# Side-chain changes in an antibody Fv designed against a DNA repair methyltransferase

The target is a bacterial methylated-DNA--protein-cysteine methyltransferase.

Target sequence (residues cited without a prefix): MASPFTQKIIETIRAIPEGSVTTYGRVAALAGNRRGARQVARVLHTSSRTENLPWHRVINREGRISLGELQGYDEQKRLLQAEGVRFDETDRIDLERFGWPPFDPMVTGA

Starting Fv (heavy chain H: and light chain L:, each numbered sequentially): VH: EVQLVESGGGLVQPGGSLRLSCAASGFDFSDAYMNWVRQAPGKGLEWVGQIQTKPSGYTTHYAESVKGRFTISRDDSKNSLYLQMNSLKTEDTAVYYCARPGQPFQPEDDYWGQGTTVTVSS VL: DIVMTQTPLSLSVTPGQPASISCKSSQSLLNSLGMYALNWVLQKPGQSPQRLIYEVENRDSGVPDRFSGSGSGTDFTLKISRVEAEDVGVYYCMQNLQPITFGQGTKLEIK

Backbone model:
Amino acid sequence: MASPFTQKIIETIRAIPEGSVTTYGRVAALAGNRRGARQVARVLHTSSRTENLPWHRVINREGRISLGELQGYDEQKRLLQAEGVRFDETDRIDLERFGWPPFDPMVTGA
Amino acid sequence: EVQLVESGGGLVQPGGSLRLSCAASGFDFSDAYMNWVRQAPGKGLEWVGQIQTKPSGYTTHYAESVKGRFTISRDDSKNSLYLQMNSLKTEDTAVYYCARPGQPFQPEDDYWGQGTTVTVSS
Amino acid sequence: DIVMTQTPLSLSVTPGQPASISCKSSQSLLNSLGMYALNWVLQKPGQSPQRLIYEVENRDSGVPDRFSGSGSGTDFTLKISRVEAEDVGVYYCMQNLQPITFGQGTKLEIK
Repeated sequence: MASPFTQKIIETIRAIPEGSVTTYGRVAALAGNRRGARQVARVLHTSSRTENLPWHRVINREGRISLGELQGYDEQKRLLQAEGVRFDETDRIDLERFGWPPFDPMVTGA
Repeated sequence: EVQLVESGGGLVQPGGSLRLSCAASGFDFSDAYMNWVRQAPGKGLEWVGQIQTKPSGYTTHYAESVKGRFTISRDDSKNSLYLQMNSLKTEDTAVYYCARPGQPFQPEDDYWGQGTTVTVSS
Repeated sequence: DIVMTQTPLSLSVTPGQPASISCKSSQSLLNSLGMYALNWVLQKPGQSPQRLIYEVENRDSGVPDRFSGSGSGTDFTLKISRVEAEDVGVYYCMQNLQPITFGQGTKLEIK
């Protein structure tokens, strides 16, 4: 079995609602280690298929898809658009509108 | 076991056209991004392009050297990948490989075919 | 395009001795997720290419542990701890951060 932190990452990713996005850092924080964004990316990279994760709902903190052109960029964009997520003219998603959990600038510890 | 078998290579004059095929088996072809890679005689490897899957909208990407002349397509019902080559040049002479690269979120499992030879000569 | 530069382009090694191949990229291969998109491919004489290593250091299935990859940023290395006769061929580094590009290749021979 995966580590407890990895299991919490998987559970957190599964919980992202259709039509919403979150960031690698937000997943890490919700899973119990706010400095664990790289482990979130690793889990997505290694476990998305085997755990059937909604990997397309995780983006970077700038509101952008992090994947390269040949590494799933177009697939992620299409999947998000089919769920009603909108990209502006610079390919950025408005995290205040589409972010999950809803944005709260007064989060404890931040 | 995974197999990728290219066919359709041959001799063609500059300005001509040729269509390569790649028959795939031993994996779920419809779930895989697929590459064409070529190797000119005595030279190194050169990526030609990629076709992605239905969820991406079957997006294609090409090396600049072939853009506008080559078209990659696929038929998931036949487990087949294609390369349509138009306006061929002598520098397109190469062995053409069909490849199933490591996939997004599944980086393991990289496979290559045996290659088919294309010769562009007067 | 990201230019990949290999050194040396040719390497002649006594069996049982180590070998080292350098690959330098024209820009960082680090993606925004903190992983490097650097791979090593071997083409044995008369055979199709086969990938040996992906994401800098991960060996593909069936690749002996005498092969190891390392590096970061723009500088990467493939090492073979003890060269065997079956290791002869041309080694390419390859990046897949952007549209794929390969190094020029390093021909490994046994002397």

Every structure and outcome described here is a computational prediction, and none has been measured.

## Round 1. H:Ser56→Tyr + L:Asn96→Trp

In the starting design, the first baseline, H:Ser56 of CDR-H2 lies against Asp74 and Glu75, while L:Asn96 of CDR-L3 makes a backbone hydrogen bond to Gln71. The variant ranks far worse and is discarded. No reliable pose emerges, so crowding by one or both aromatic rings is only an inference.

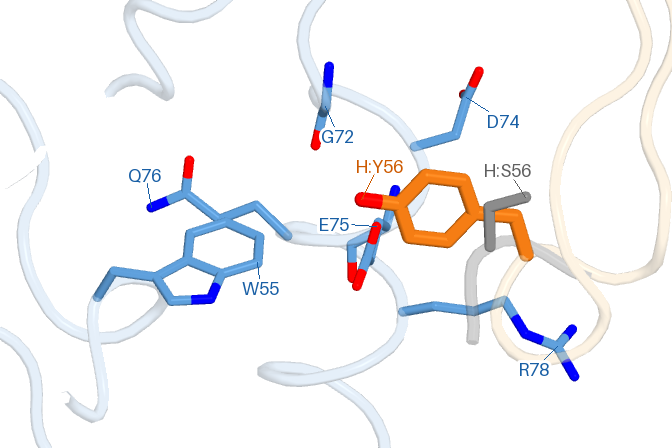
H:Ser56→Tyr laid onto the starting pose, with the old side chain gray, the new one orange, and target residues including Asp74, Glu75 and Arg78 blue. Each close-up shows one of several predicted models, with close polar atoms joined by dashes; some don't hold up in repeat predictions, and the text doesn't count them.

## Round 2. H:Pro104→Ile + L:Ser32→Glu

H:Pro104 in CDR-H3 rests on Gln71, and L:Ser32 in CDR-L1 only grazes Ser66. This pair ranks better and becomes the baseline. H:Ile104 keeps the Gln71 contact and adds a backbone hydrogen bond to His45, while the longer L:Glu32 hydrogen-bonds to Ser66. Either new bond could account for the gain.

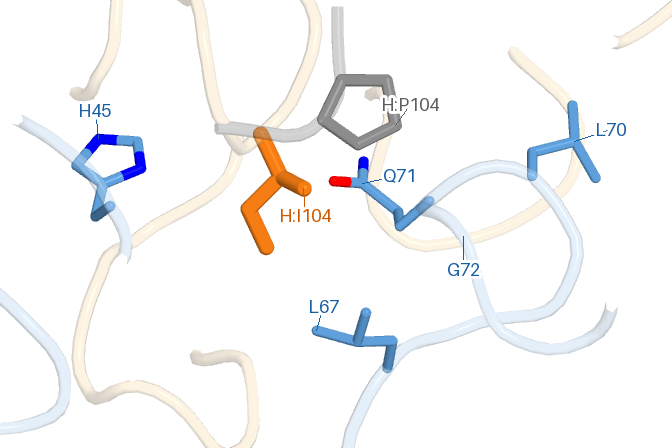
H:Pro104→Ile with target His45, Leu67 and Gln71.

## Round 3. H:Pro101→Glu + L:Pro99→Val

H:Pro101 in CDR-H3 has no consistent target contact, whereas L:Pro99 in CDR-L3 now meets Leu70. The ranking hardly moves, and the baseline stands. The glutamate finds no partner either, and the valine only brushes Leu70, suggesting that neither proline is essential.

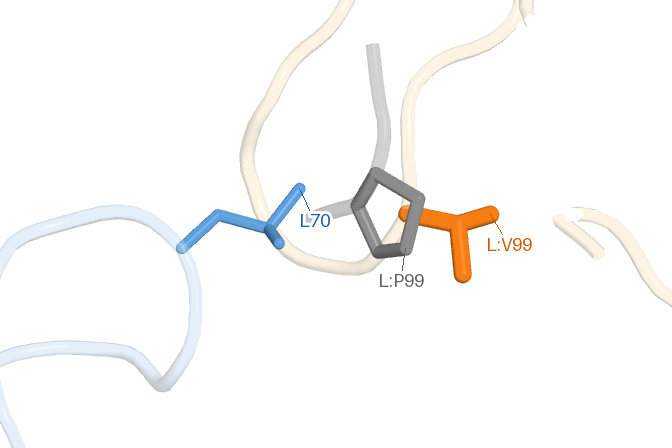
L:Pro99→Val beside target Leu70.

## Round 4. H:Ser56→Ala + L:Met35→Phe

H:Ser56 touches Asp74 and Glu75 and has a backbone hydrogen bond to Arg78; L:Met35 in CDR-L1 contacts His45. The result ranks better, so both changes are kept. H:Ala56 retains only the Glu75 contact, but L:Phe35 spans Ala41, Arg42 and His45. Broader coverage of this helix by a flat ring is a plausible cause, although the changes are not separated.

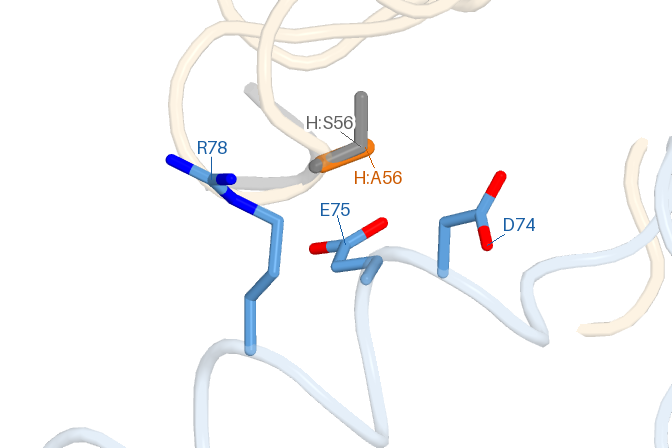
H:Ser56→Ala with target Asp74, Glu75 and Arg78.

## Round 5. H:Ala56→Ser + H:Ile104→Pro

Both changes restore starting residues. H:Ala56 touches Glu75, while H:Ile104 contacts Leu67 and Gln71 and has backbone hydrogen bonds to His45 and Gln71. The reversion ranks about the same and is not adopted. Serine regains Asp74, and proline keeps only its contact with Gln71. Unless these effects cancel, the earlier gains may owe more to the light-chain changes.

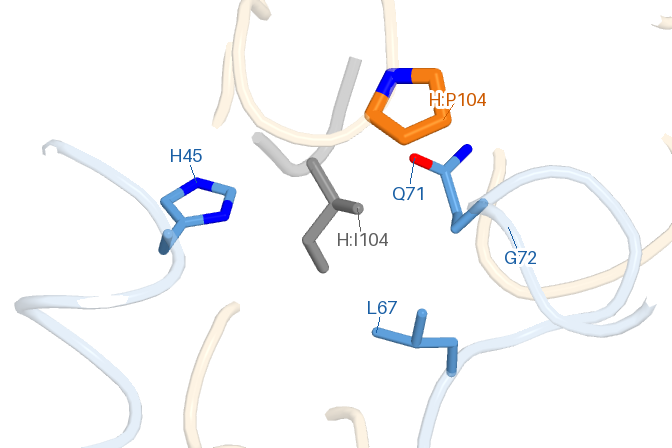
H:Ile104→Pro with target His45, Leu67 and Gln71.

## Round 6. H:Thr53→Asn + L:Ala37→Leu

H:Thr53 in CDR-H2 scarcely reaches Glu75, and L:Ala37 in CDR-L1 has no stable partner on the target. Together the replacements rank better, giving a new baseline. The H:Asn53 amide hydrogen-bonds to Glu75, and L:Leu37 extends to Gln71. Engaging these two nearly idle positions apparently outweighs the loss of some heavy-chain contact with Leu70 and a backbone bond to Gln71.

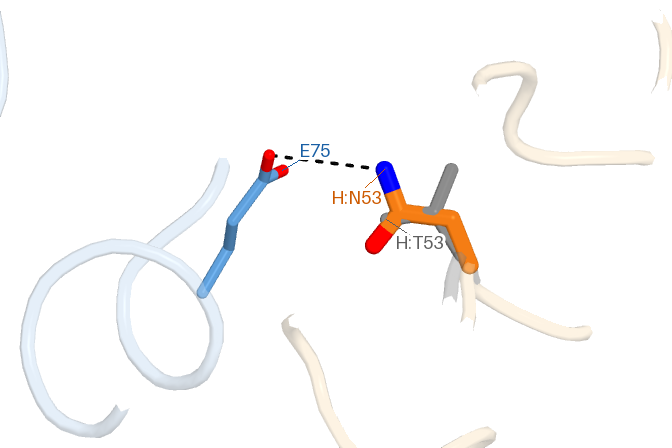
H:Thr53→Asn beside target Glu75.

## Round 7. L:Gln98→Gly + L:Ile100→Tyr

Both original CDR-L3 residues sit at the fringe of Leu70. With the ranking essentially unchanged, neither replacement is retained. Glycine remains peripheral, while tyrosine settles against Leu70. Additional contact with this loop leucine seems to offer little, unless the flexibility of glycine offsets it.

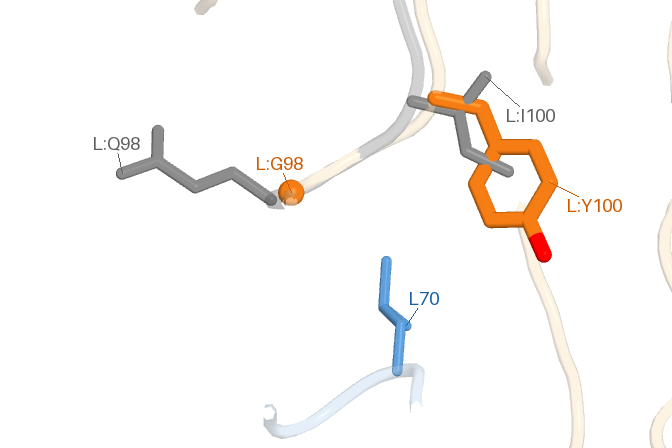
L:Gln98→Gly + L:Ile100→Tyr around target Leu70.

## Round 8. H:Gly57→Glu + H:Phe105→Trp

H:Gly57 in CDR-H2 is just within reach of Arg78. H:Phe105 in CDR-H3 nestles among Leu44, His45, Ser48, Trp55 and Leu67. The variant ranks roughly level with the baseline, which stays. Tryptophan contacts the same residues, so the pocket appears to accept either ring. H:Glu57 forms a salt bridge with Arg78 without evident benefit, perhaps because pairing charges also costs them hydration.

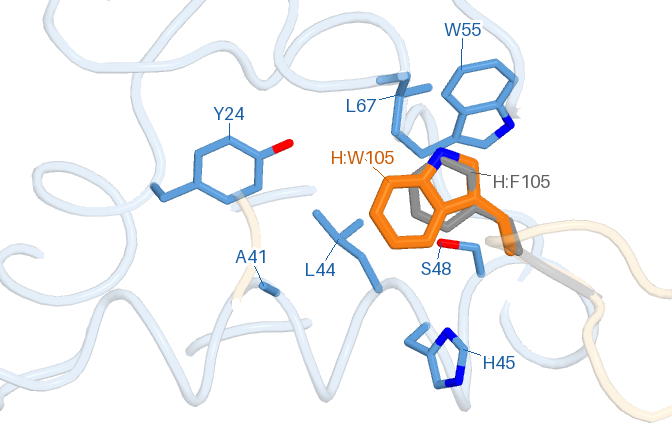
H:Phe105→Trp among target Leu44, His45, Ser48, Trp55 and Leu67.

## Round 9. H:Asn53→Lys + L:Glu32→Leu

H:Asn53 hydrogen-bonds to Glu75, as L:Glu32 does to Ser66. Replacing them yields a design that ranks worse and is dropped. Lysine makes a salt bridge with Glu75, while leucine still touches Ser66 but has no polar side chain to bond with it. The lost bond may be responsible, or the long lysine may fit less well than a compact amide.

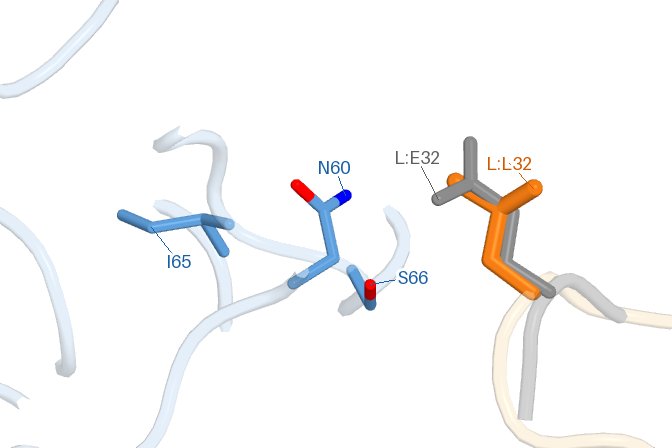
L:Glu32→Leu with target Asn60, Ile65 and Ser66.

## Round 10. H:Asp31→Leu + H:Gly57→Glu

H:Asp31 in CDR-H1 forms a salt bridge with Arg49 but also lies near the like-charged Glu75; H:Gly57 skims Arg78. No clear difference in rank results, and the baseline holds. Leucine removes both the attraction and the repulsion, and H:Glu57 again pairs with Arg78. These electrostatic exchanges may roughly balance.

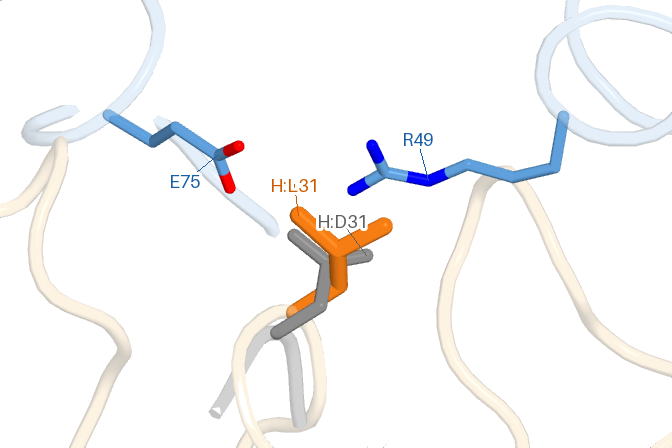
H:Asp31→Leu with target Arg49 and Glu75.

## Round 11. H:Ala56→Asp + L:Pro99→Phe

In the current baseline, H:Ala56 abuts Asp74 and Glu75, and L:Pro99 has only marginal contact with Leu70. This combination ranks far worse and is set aside. The Fv cannot be placed with confidence, leaving no contacts to interpret. A carboxylate beside two acidic residues is likely to be repelled, though the bulk of phenylalanine may also contribute.

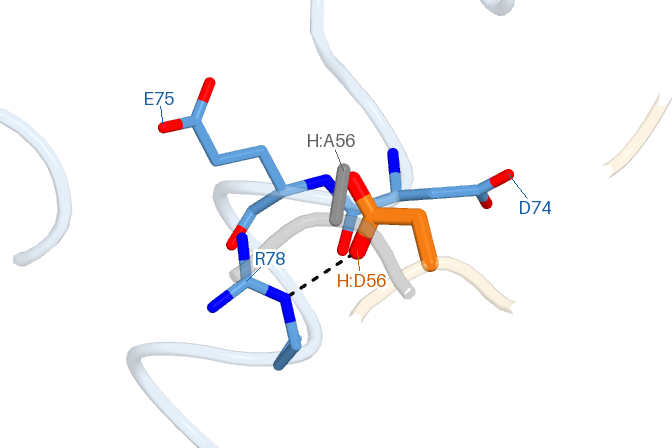
H:Ala56→Asp with target Asp74, Glu75 and Arg78.

## Round 12. H:Gln52→Val + H:Phe105→Ser

H:Gln52 in CDR-H2 hydrogen-bonds to the Glu69 backbone, and H:Phe105 occupies the pocket bordered by Leu44, Trp55 and Leu67. The design ranks far worse, leaving the baseline in place. Valine loses steady contact with the target, and serine merely grazes Leu44, His45, Ser48 and Arg49. Vacating a largely hydrophobic pocket is probably the main cost, but the missing hydrogen bond cannot be discounted.

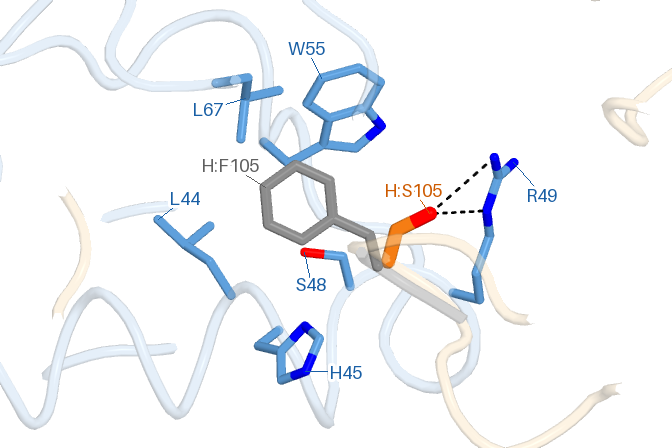
H:Phe105→Ser with target Leu44, His45, Ser48, Arg49, Trp55 and Leu67.

## Round 13. H:Tyr33→Asp + H:Gly57→Asp

H:Tyr33 in CDR-H1 covers Gly72 and hydrogen-bonds to Glu75, while H:Gly57 lightly touches Arg78. The double aspartate ranks worse and is not carried forward. H:Asp33 loses both interactions and only brushes Leu70; H:Asp57 forms a salt bridge with Arg78. Since both H:Glu57 variants hold their rank, loss of the tyrosine is the likelier cause.

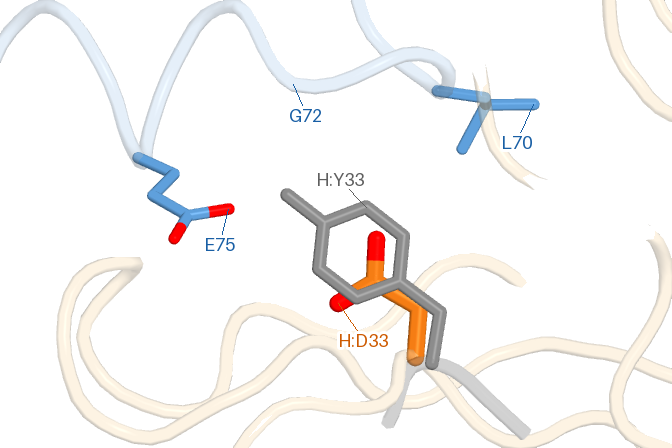
H:Tyr33→Asp with target Leu70, Gly72 and Glu75.

## Round 14. H:Pro55→Trp + L:Ile100→Val

H:Pro55 in CDR-H2 leans on Glu75 and Leu79, and L:Ile100 hardly meets Leu70. The pair ranks about the same, so the baseline is kept. Each new residue has the same partners as its predecessor, suggesting that the larger ring finds little more to cover. New backbone hydrogen bonds from L:Glu32 and L:Leu33 to Arg38 bring no evident gain, which the contacts do not explain.

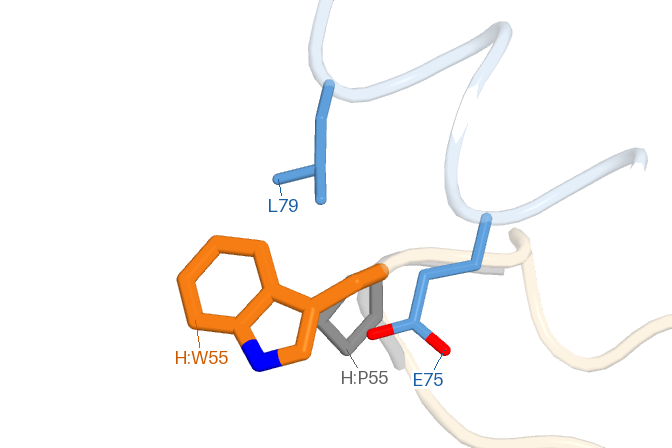
H:Pro55→Trp with target Glu75 and Leu79.

## What the predictions favor

The best design is the round 6 baseline, carrying H:Thr53→Asn + H:Ser56→Ala + H:Pro104→Ile + L:Ser32→Glu + L:Met35→Phe + L:Ala37→Leu. It ranks far better than the start, and its interface is predicted with confidence.

Its sequence: VH: EVQLVESGGGLVQPGGSLRLSCAASGFDFSDAYMNWVRQAPGKGLEWVGQIQNKPAGYTTHYAESVKGRFTISRDDSKNSLYLQMNSLKTEDTAVYYCARPGQIFQPEDDYWGQGTTVTVSS VL: DIVMTQTPLSLSVTPGQPASISCKSSQSLLNELGFYLLNWVLQKPGQSPQRLIYEVENRDSGVPDRFSGSGSGTDFTLKISRVEAEDVGVYYCMQNLQPITFGQGTKLEIK

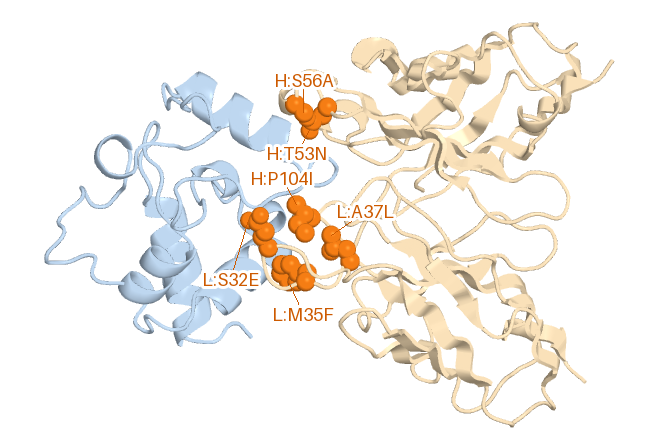
The whole final complex, with the target pale blue, the binder pale orange and side chains that differ from the start as orange spheres.

Because every round combines two changes, preferences at single positions remain inferences. The predictions favor an aromatic residue at H:105, phenylalanine or tryptophan, in the pocket formed by Leu44, His45, Ser48, Trp55 and Leu67. Nearby they favor phenylalanine at L:35 along the His45 helix and leucine at L:37 against Gln71, while H:104 accepts isoleucine or proline.

Around this core, the preferred side chains make hydrogen bonds: H:Tyr33 and H:Asn53 to Glu75, H:Gln52 to the Glu69 backbone, and L:Glu32 to Ser66. Extra contact with Leu70 and a salt bridge to Arg78 show no clear reward.

For predicted binding, H:56 is best kept small and neutral, as alanine or serine, against Asp74 and Glu75. The changes to avoid are those seen in the poorer designs: bulk or negative charge at H:56, large rings at L:96 or L:99, loss of the hydrogen-bonding side chains, and a small polar residue in place of the H:105 ring.